Design review: a minibinder for a Rhodococcus triatomae WXG100 protein

The target was the WXG100 family type VII secretion target from Rhodococcus triatomae.

Target sequence: MRDNGGCEVGELNVSVDELIDASVSVENIANDIDGGVRAFAAEVDCLLSEWSGLSANQFEGSWVEWQDGASRVVEALRMSSGLLADGARSYASQDTATRENLGGIQGQL

Starting binder: MSALKSLKKLVKTQLKLMFLLLKLLKRYDPDVDVDELEEELKEKEEKAKSISELAEFIVELEEMMREILRIIKRKAQ

A model of the two together, with the target as the first chain:
């Protein structure tokens, strides 16, 4: 039995577990931003119902712009999370095939 | 647009909202040092480089903005 994989990618040195951890972390970030925006939107609606004038109009305009940007960021982060998860599955599949034949692991056991 | 670039842009837009709220807060609480708070927030923006750091700053800013709105609401009554 060869006790070192021999096929380990030293320069990349990225594990499936690290990719999964990154995917989960990015998804959690996206969810935190999404939830905060929704909670903040309720507070902003209340503010704008009682606030008027040039400053309120300026705030509302910036608020709409920010909400759009936040939505785009959440979408991009969720896409990145999915790509990291896909990468983890692909790396795990490739690593397994590299080490051993899929049908036989130990020909001399 | 990369997620990092998008997050940096979002933070800049969020700071615009924060600064508008601080000006509004000043009307209800004149003792607030708005200039010092704005300078401190700009320093935090400059220091946040990674996706995680930018996201943490966004969440921190959201929490601060909500607290400011609660203060304004209380003082406006």
């Amino acid at each position: 039995m060869r006790d070192n994989g021999g096929c380990e990618v030293g320069e990349l040195n990225v594990s499936v577990d690290e990719l999964i951890d990154a995917s989960v972390s990015v998804e959690n970030i996206a969810n935190d931003i999404d939830g905060g925006v929704r909670a903040f939107a309720a507070e902003v609606d209340c503010l704008l119902s009682e606030w008027s004038g040039l400053s309120a109009n300026q705030f509302e305009g910036s608020w709409v712009e920010w909400q759009d940007g936040a939505s785009r960021v959440v979408e991009a982060l969720r896409m990145s999370s999915g790509l990291l998860a896909d990468g983890a599955r692909s790396y795990a599949s490739q690593d397994t095939a590299t080490r051993e034949n899929l049908g036989g692991i130990q020909g001399q056991l | 647009m990369s997620a990092l670039k998008s997050l940096k842009k979002l933070v800049k837009t969020q700071l615009k909202l924060m600064f508008l709220l601080l000006k509004l807060l000043k009307r209800y609480d004149p003792d607030v040092d708005v200039d010092e708070l704005e300078e401190e927030l700009k320093e935090k923006e400059e220091k946040a480089k990674s996706i995680s750091e930018l996201a943490e700053f966004i969440v921190e800013l959201e929490e601060m903005m909500r607290e400011i709105l609660r203060i304004i609401k209380r003082k406006a009554q």

All structures and binding outcomes here were predicted by computer, and none was measured.

The first design combined A55Q and L69F, and computed binding went down sharply. Both sites lay on the binder's third helix, where Ala55 had rested against the target's Ile29, and Leu69 against its Phe40, Glu43 and Leu47. The variant could not be placed reliably on the target. Either larger side chain may have caused crowding, and the starting binder remained the incumbent.

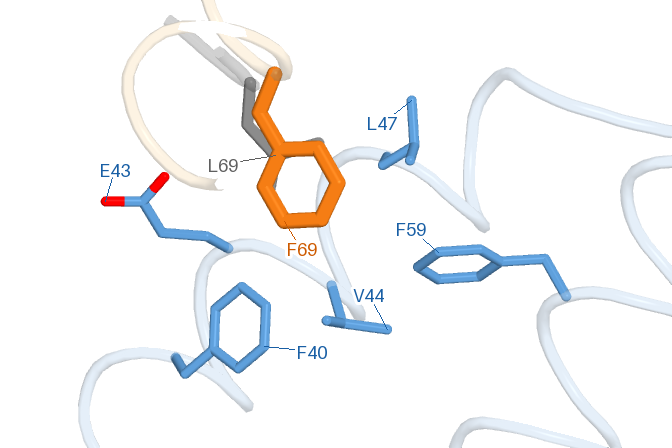
L69F beside target Phe40, Glu43 and Leu47, with the old side chain gray, the new one orange and target residues blue. The close-ups each come from a single predicted structure, whose polar contacts are dashed; the text goes by what most predictions agree on, which may be fewer bonds.

T13M and L17V, on the binder's first helix, also brought a steep fall in computed binding. Thr13 had touched target Glu65 and Trp66, while Leu17 had sat among target Phe59, Ser62, Trp63 and Trp66. No dependable complex emerged. Valine was plausibly too short for that aromatic patch, though its effect could not be separated from the methionine's.

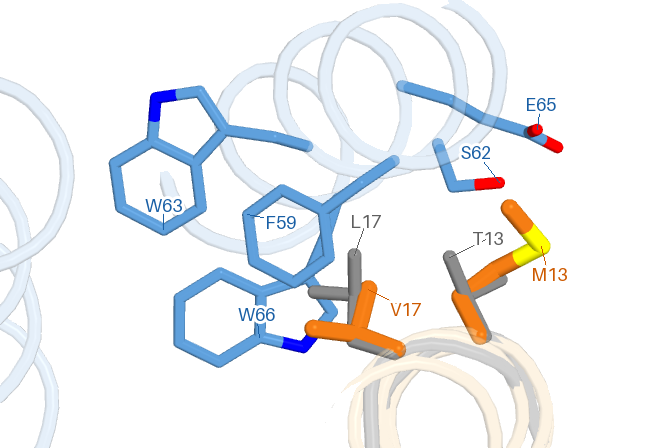
L17V and T13M laid onto the earlier design's pose, near target Phe59, Trp63, Glu65 and Trp66.

With A3L, E62F and A76M, computed binding went up. Binder Glu62, on the third helix, had met only target Gly36, whereas phenylalanine also reached Val37, Phe40 and Trp66, a nonpolar surface likely to suit a ring better than a charge. Near the binder's ends, Leu3 settled against target Leu77, which alanine had only grazed, and Met76 found new contact with target Glu50 and Trp51. Any of these could have helped, and all three swaps were carried forward.

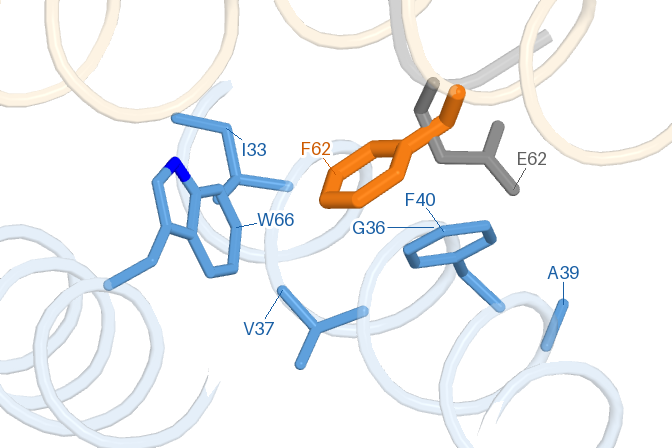
E62F among target Gly36, Val37, Phe40 and Trp66.

The next design added L20F and F62Y, and computed binding dropped far below the new incumbent's. Binder Leu20 had lain against target Gln58 and Phe59, and binder Phe62 in the nonpolar patch around target Val37. A buried tyrosine hydroxyl or extra bulk at position 20 might have been responsible, but there was no trustworthy pose to check.

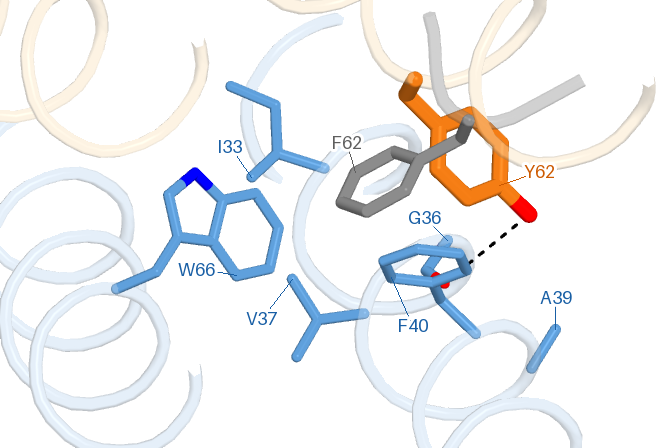
F62Y with target Ile33, Gly36, Val37, Phe40 and Trp66.

L3E together with I51M lowered computed binding. Binder Glu3 still touched target Leu77 and added a hydrogen bond to Ser80, while binder Met51, like isoleucine, only brushed target Ile29 and Leu77. A salt bridge also appeared between binder Arg70 and target Glu43. The cost of placing a charge against leucine may have outweighed these polar gains.

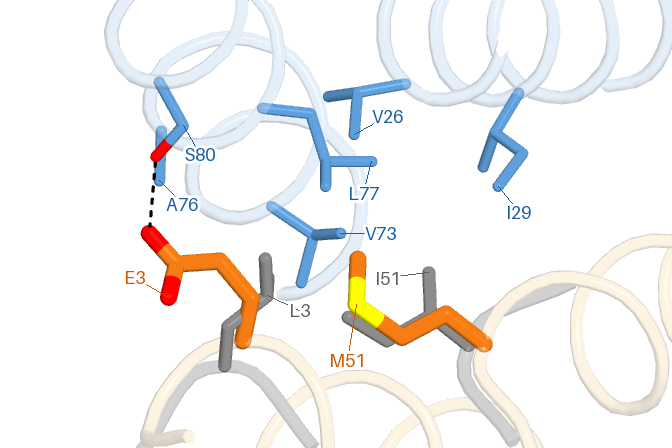
L3E and I51M near target Ile29, Leu77 and Ser80.

After L10H and L24V, computed binding went down heavily. On the first helix, Leu10 had covered target Trp66, Gly69, Ala70 and Val73. Histidine kept those neighbours and made hydrogen bonds to Trp66 and the Ala70 backbone, and binder Val24 still touched target Trp51. Burying a polar ring or shortening residue 24 could have been costly, although the contacts showed no clear loss.

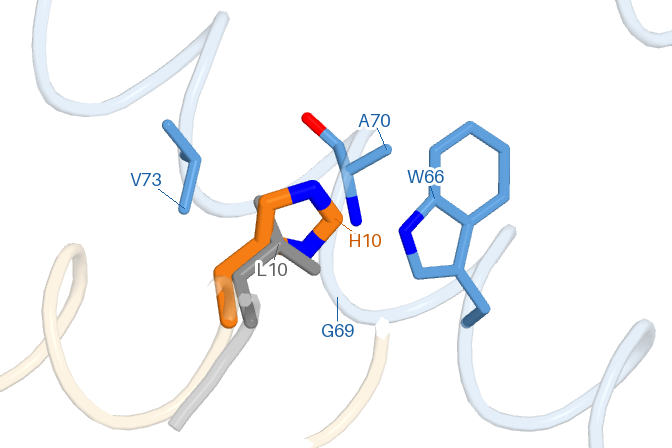
L10H against target Trp66, Gly69, Ala70 and Val73.

S6E and L69V raised computed binding, and this design became the incumbent. Binder Ser6 had scarcely reached target Val73, whereas glutamate formed a salt bridge with target Arg72, which also lay close to the like charge of binder Lys9. On the third helix, Val69 kept target Phe40 and Leu47 but let go of Glu43. The charge pair, an easier fit for the smaller side chain, or both could explain the gain.

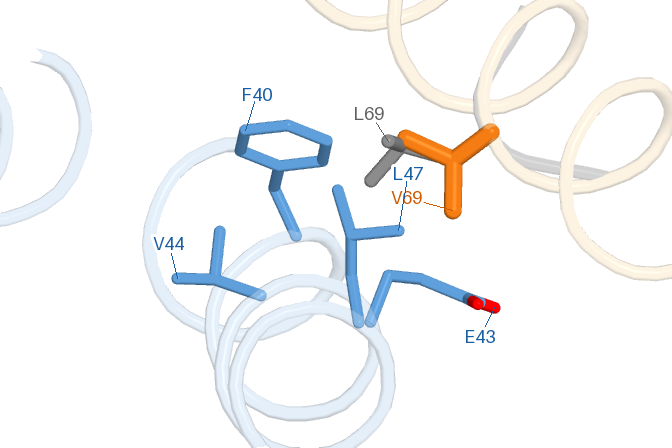
L69V beside target Phe40, Glu43, Val44 and Leu47.

A design with Q14N, L24I and K73R sent computed binding a long way down. Binder Asn14 and Ile24 kept their respective target partners, Trp66 and Trp51. Binder Arg73 extended lysine's contact with target Cys46 to Leu47 and a salt bridge with Glu50. Elsewhere the bridge from binder Glu6 to target Arg72 disappeared, but the contacts at the swapped sites did not account for so large a fall.

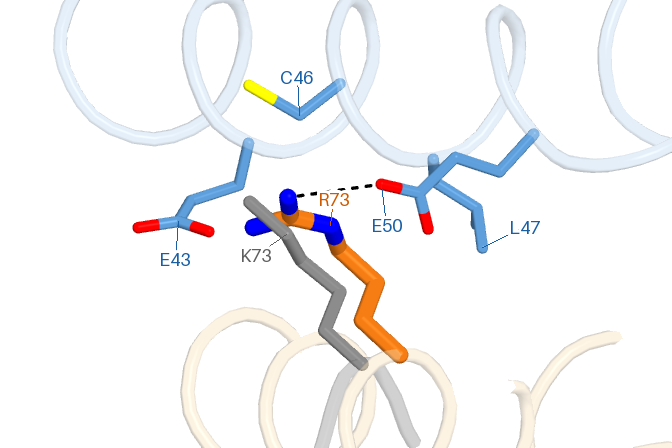
K73R near target Cys46, Leu47 and Glu50.

E6D, L10I and M65V produced another large decline in computed binding. Binder Asp6 touched target Val73 and no longer paired with Arg72, probably for lack of reach. Binder Ile10 kept leucine's partners, and Val65 stayed against target Phe40. Both branch close to the backbone, which may have worsened the packing or destabilized their helices.

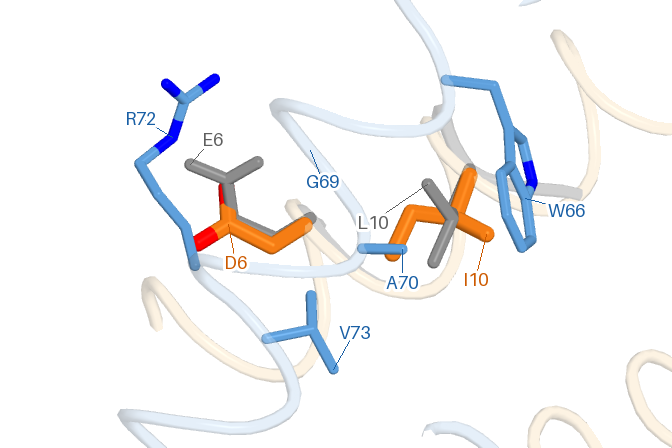
L10I and E6D with target Trp66, Gly69, Arg72 and Val73.

When L7E and I72M were tried, computed binding went down. Binder residue 7 still lay against target Val73, and binder residue 72 still only skimmed target Leu47. With the partners unchanged, a likely cost was the glutamate's charge on a hydrophobic surface, though that swap was not tested alone.

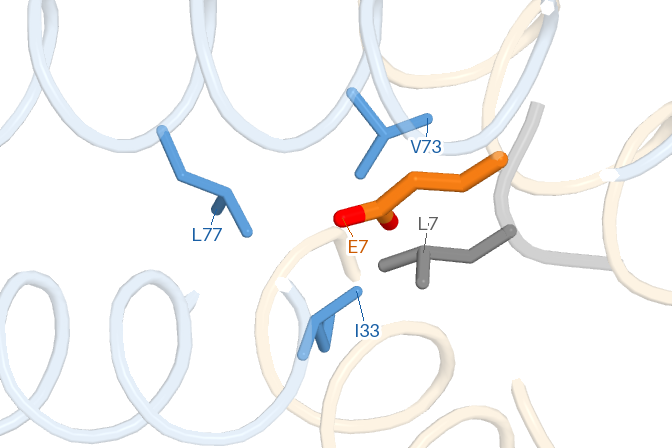
L7E near target Ile33, Val73 and Leu77.

Q14H, L17T and M65V cut computed binding severely. In the incumbent, Gln14 had touched target Trp66, Leu17 had occupied the adjoining aromatic patch, and Met65 had met target Phe40. The variant yielded no credible bound structure. As with valine earlier, a shorter residue at binder position 17 was a reasonable suspect, but the other swaps may have contributed.

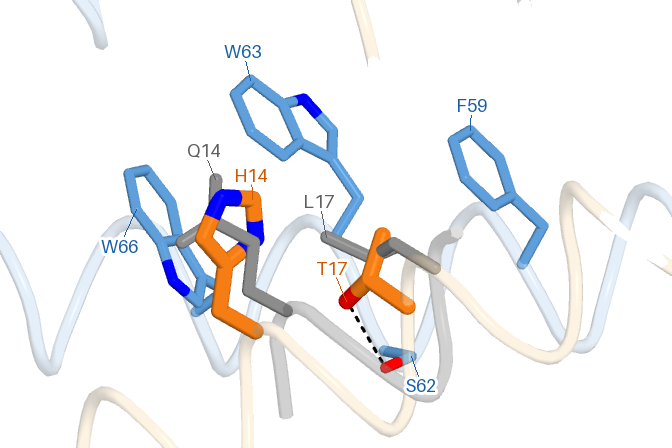
L17T and Q14H beside target Phe59, Ser62, Trp63 and Trp66.

Pairing V59L with K73R moved computed binding up, and both third-helix swaps joined the incumbent. Leu59 touched target Asp32, as valine had. Arg73 again lay along target Cys46 and Leu47 and bridged to Glu50, an arrangement suited to a long side chain with a charged tip. Neither swap could take sole credit, but the result suggested that arginine alone had not caused the earlier fall.

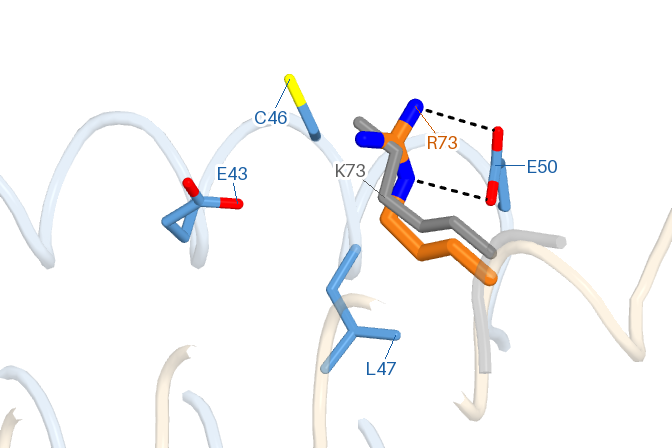
K73R with target Glu43, Cys46, Leu47 and Glu50.

Under L17Y, L20Y and R73N, computed binding plunged. Binder Tyr17 reached target Phe40 but lost Trp66, and binder Tyr20 made no lasting contact where leucine had met target Gln58 and Phe59. Binder Asn73 retained only target Leu47, giving up the salt bridge. The tyrosines may have been too large for the leucine sites, while asparagine lacked arginine's length and charge.

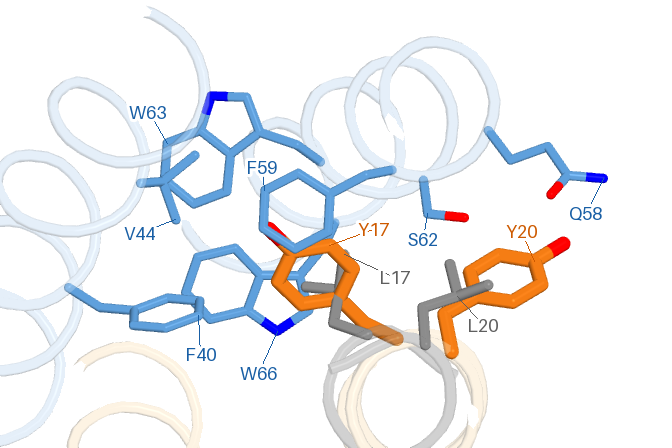
L17Y and L20Y among target Phe40, Gln58, Phe59, Trp63 and Trp66.

T13I, Q14N and L24I left computed binding about level, so the incumbent stayed. Binder Ile13 traded target Glu65 for Gly69 and Ala70, binder Asn14 hydrogen-bonded to target Trp66, and binder Ile24 touched target Phe59 as well as Trp51. Losses near the binder's N-terminus, including the Glu6 salt bridge, may have offset these gains. Q14N and L24I had earlier been part of a steep fall, so their effect seemed to depend on the surrounding sequence.

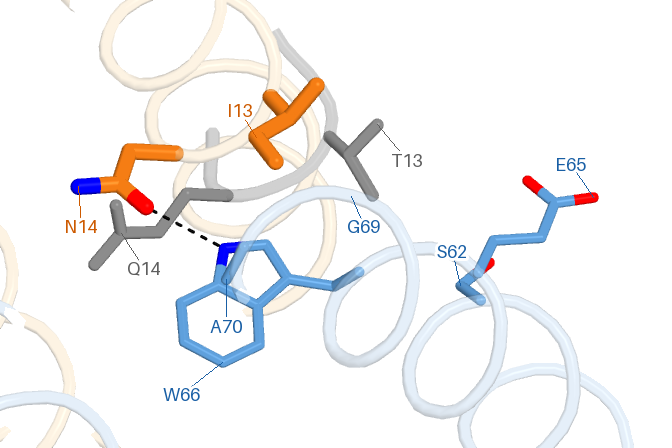
T13I and Q14N near target Glu65, Trp66, Gly69 and Ala70.

With L10F and R66K, computed binding hardly moved, and neither swap was kept. Binder Phe10 covered the same surface as leucine but lacked the backbone hydrogen bond to target Trp66. Binder Lys66 lay against target Ala39, Phe40 and Glu43 without arginine's salt bridge. The small target residues Gly69 and Ala70 apparently left room for a nonpolar ring.

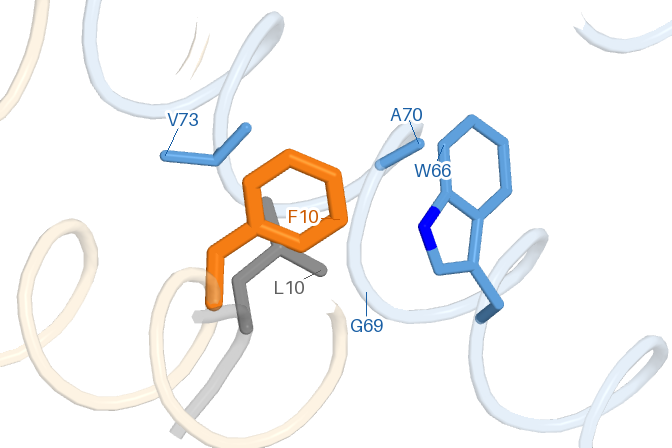
L10F over target Trp66, Gly69, Ala70 and Val73.

L21F and V69I drove computed binding far down. Binder Leu21 had touched only target Phe59, and phenylalanine added Phe40, Val44 and Leu47. From the binder's third helix, Ile69 spread onto target Glu43 and Val44 while keeping Phe40 and Leu47. Both enlarged side chains thus pressed into the same area, and the added contacts may have reflected overfilling.

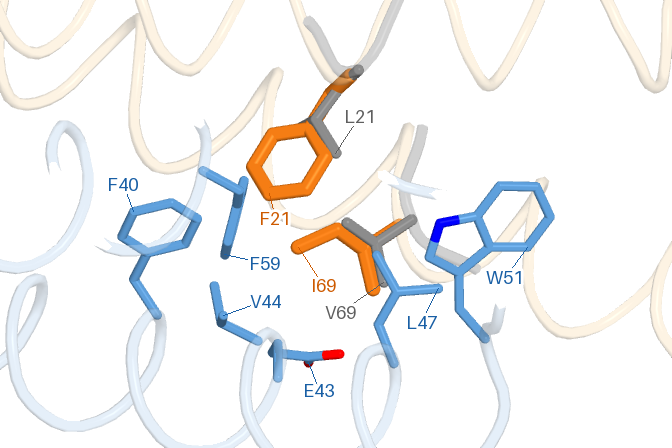
L21F and V69I around target Phe40, Val44, Leu47 and Phe59.

The design carrying L10E, L17E and L20G saw computed binding go down steeply. The binder shifted on the target, and its Glu10 paired with target Arg72 while its Glu6 lost that bridge. Binder Glu17 hydrogen-bonded to target Ser62 but left Phe59 and Trp63, and binder Gly20 hardly reached target Gln58. Removing these leucines probably stripped the first helix of much of its hydrophobic grip.

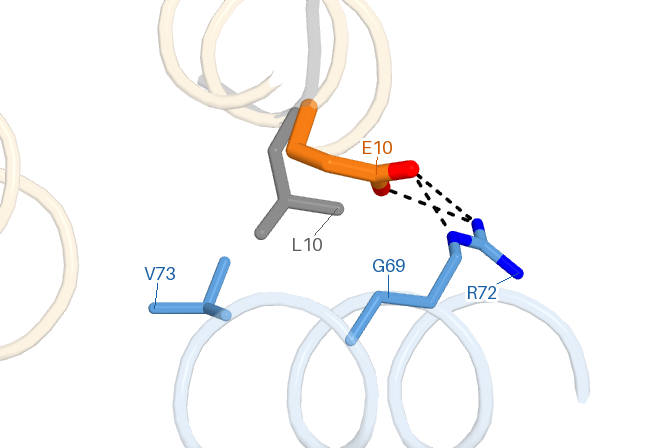
L10E near target Gly69, Arg72 and Val73, with the old binder laid onto the new pose.

The best design overall was the incumbent established by V59L and K73R, which also carried A3L, S6E, E62F, L69V and A76M. Its computed binding was far above the starting binder's, and its interface was predicted with confidence.

Final binder: MSLLKELKKLVKTQLKLMFLLLKLLKRYDPDVDVDELEEELKEKEEKAKSISELAEFILELFEMMREIVRIIRRKMQ

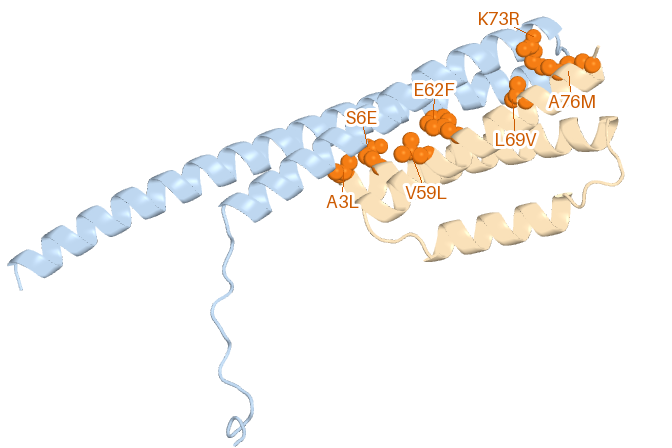
The whole final complex, with the target pale blue, the binder pale orange and side chains that differ from the start as orange spheres.

The predictions favored a hydrophobic face built from the binder's first and third helices. On the first, Leu17 sat among target Phe59, Trp63 and Trp66, and Leu10 lay over target Gly69, Ala70 and Val73, supported by binder leucines at 3, 7, 20, 21 and 24. Phenylalanine appeared tolerable at binder position 10. On the third helix, the favored set was Phe62 against target Gly36, Val37, Phe40 and Trp66, Met65 and a compact Val69 against target Phe40, Leu59 by target Asp32, and Met76 by target Trp51. Around this face, long charged side chains met opposite charges: binder Glu6 with target Arg72, binder Arg66 and Arg70 with target Glu43, and binder Arg73 with target Glu50.

Because swaps always came in groups, the lessons for single binder positions remained inferences. Computed binding went down in every design that replaced Leu17 or Leu20, put glutamate at 3, 7 or 10, put histidine or isoleucine at 10, or shortened Met65. It also fell in those with aspartate at 6, glutamine at 55, tyrosine at 62 or extra bulk at 21 and 69. On the whole, the predictions favored closely fitted nonpolar side chains across the centre, with complementary charges kept to the edges.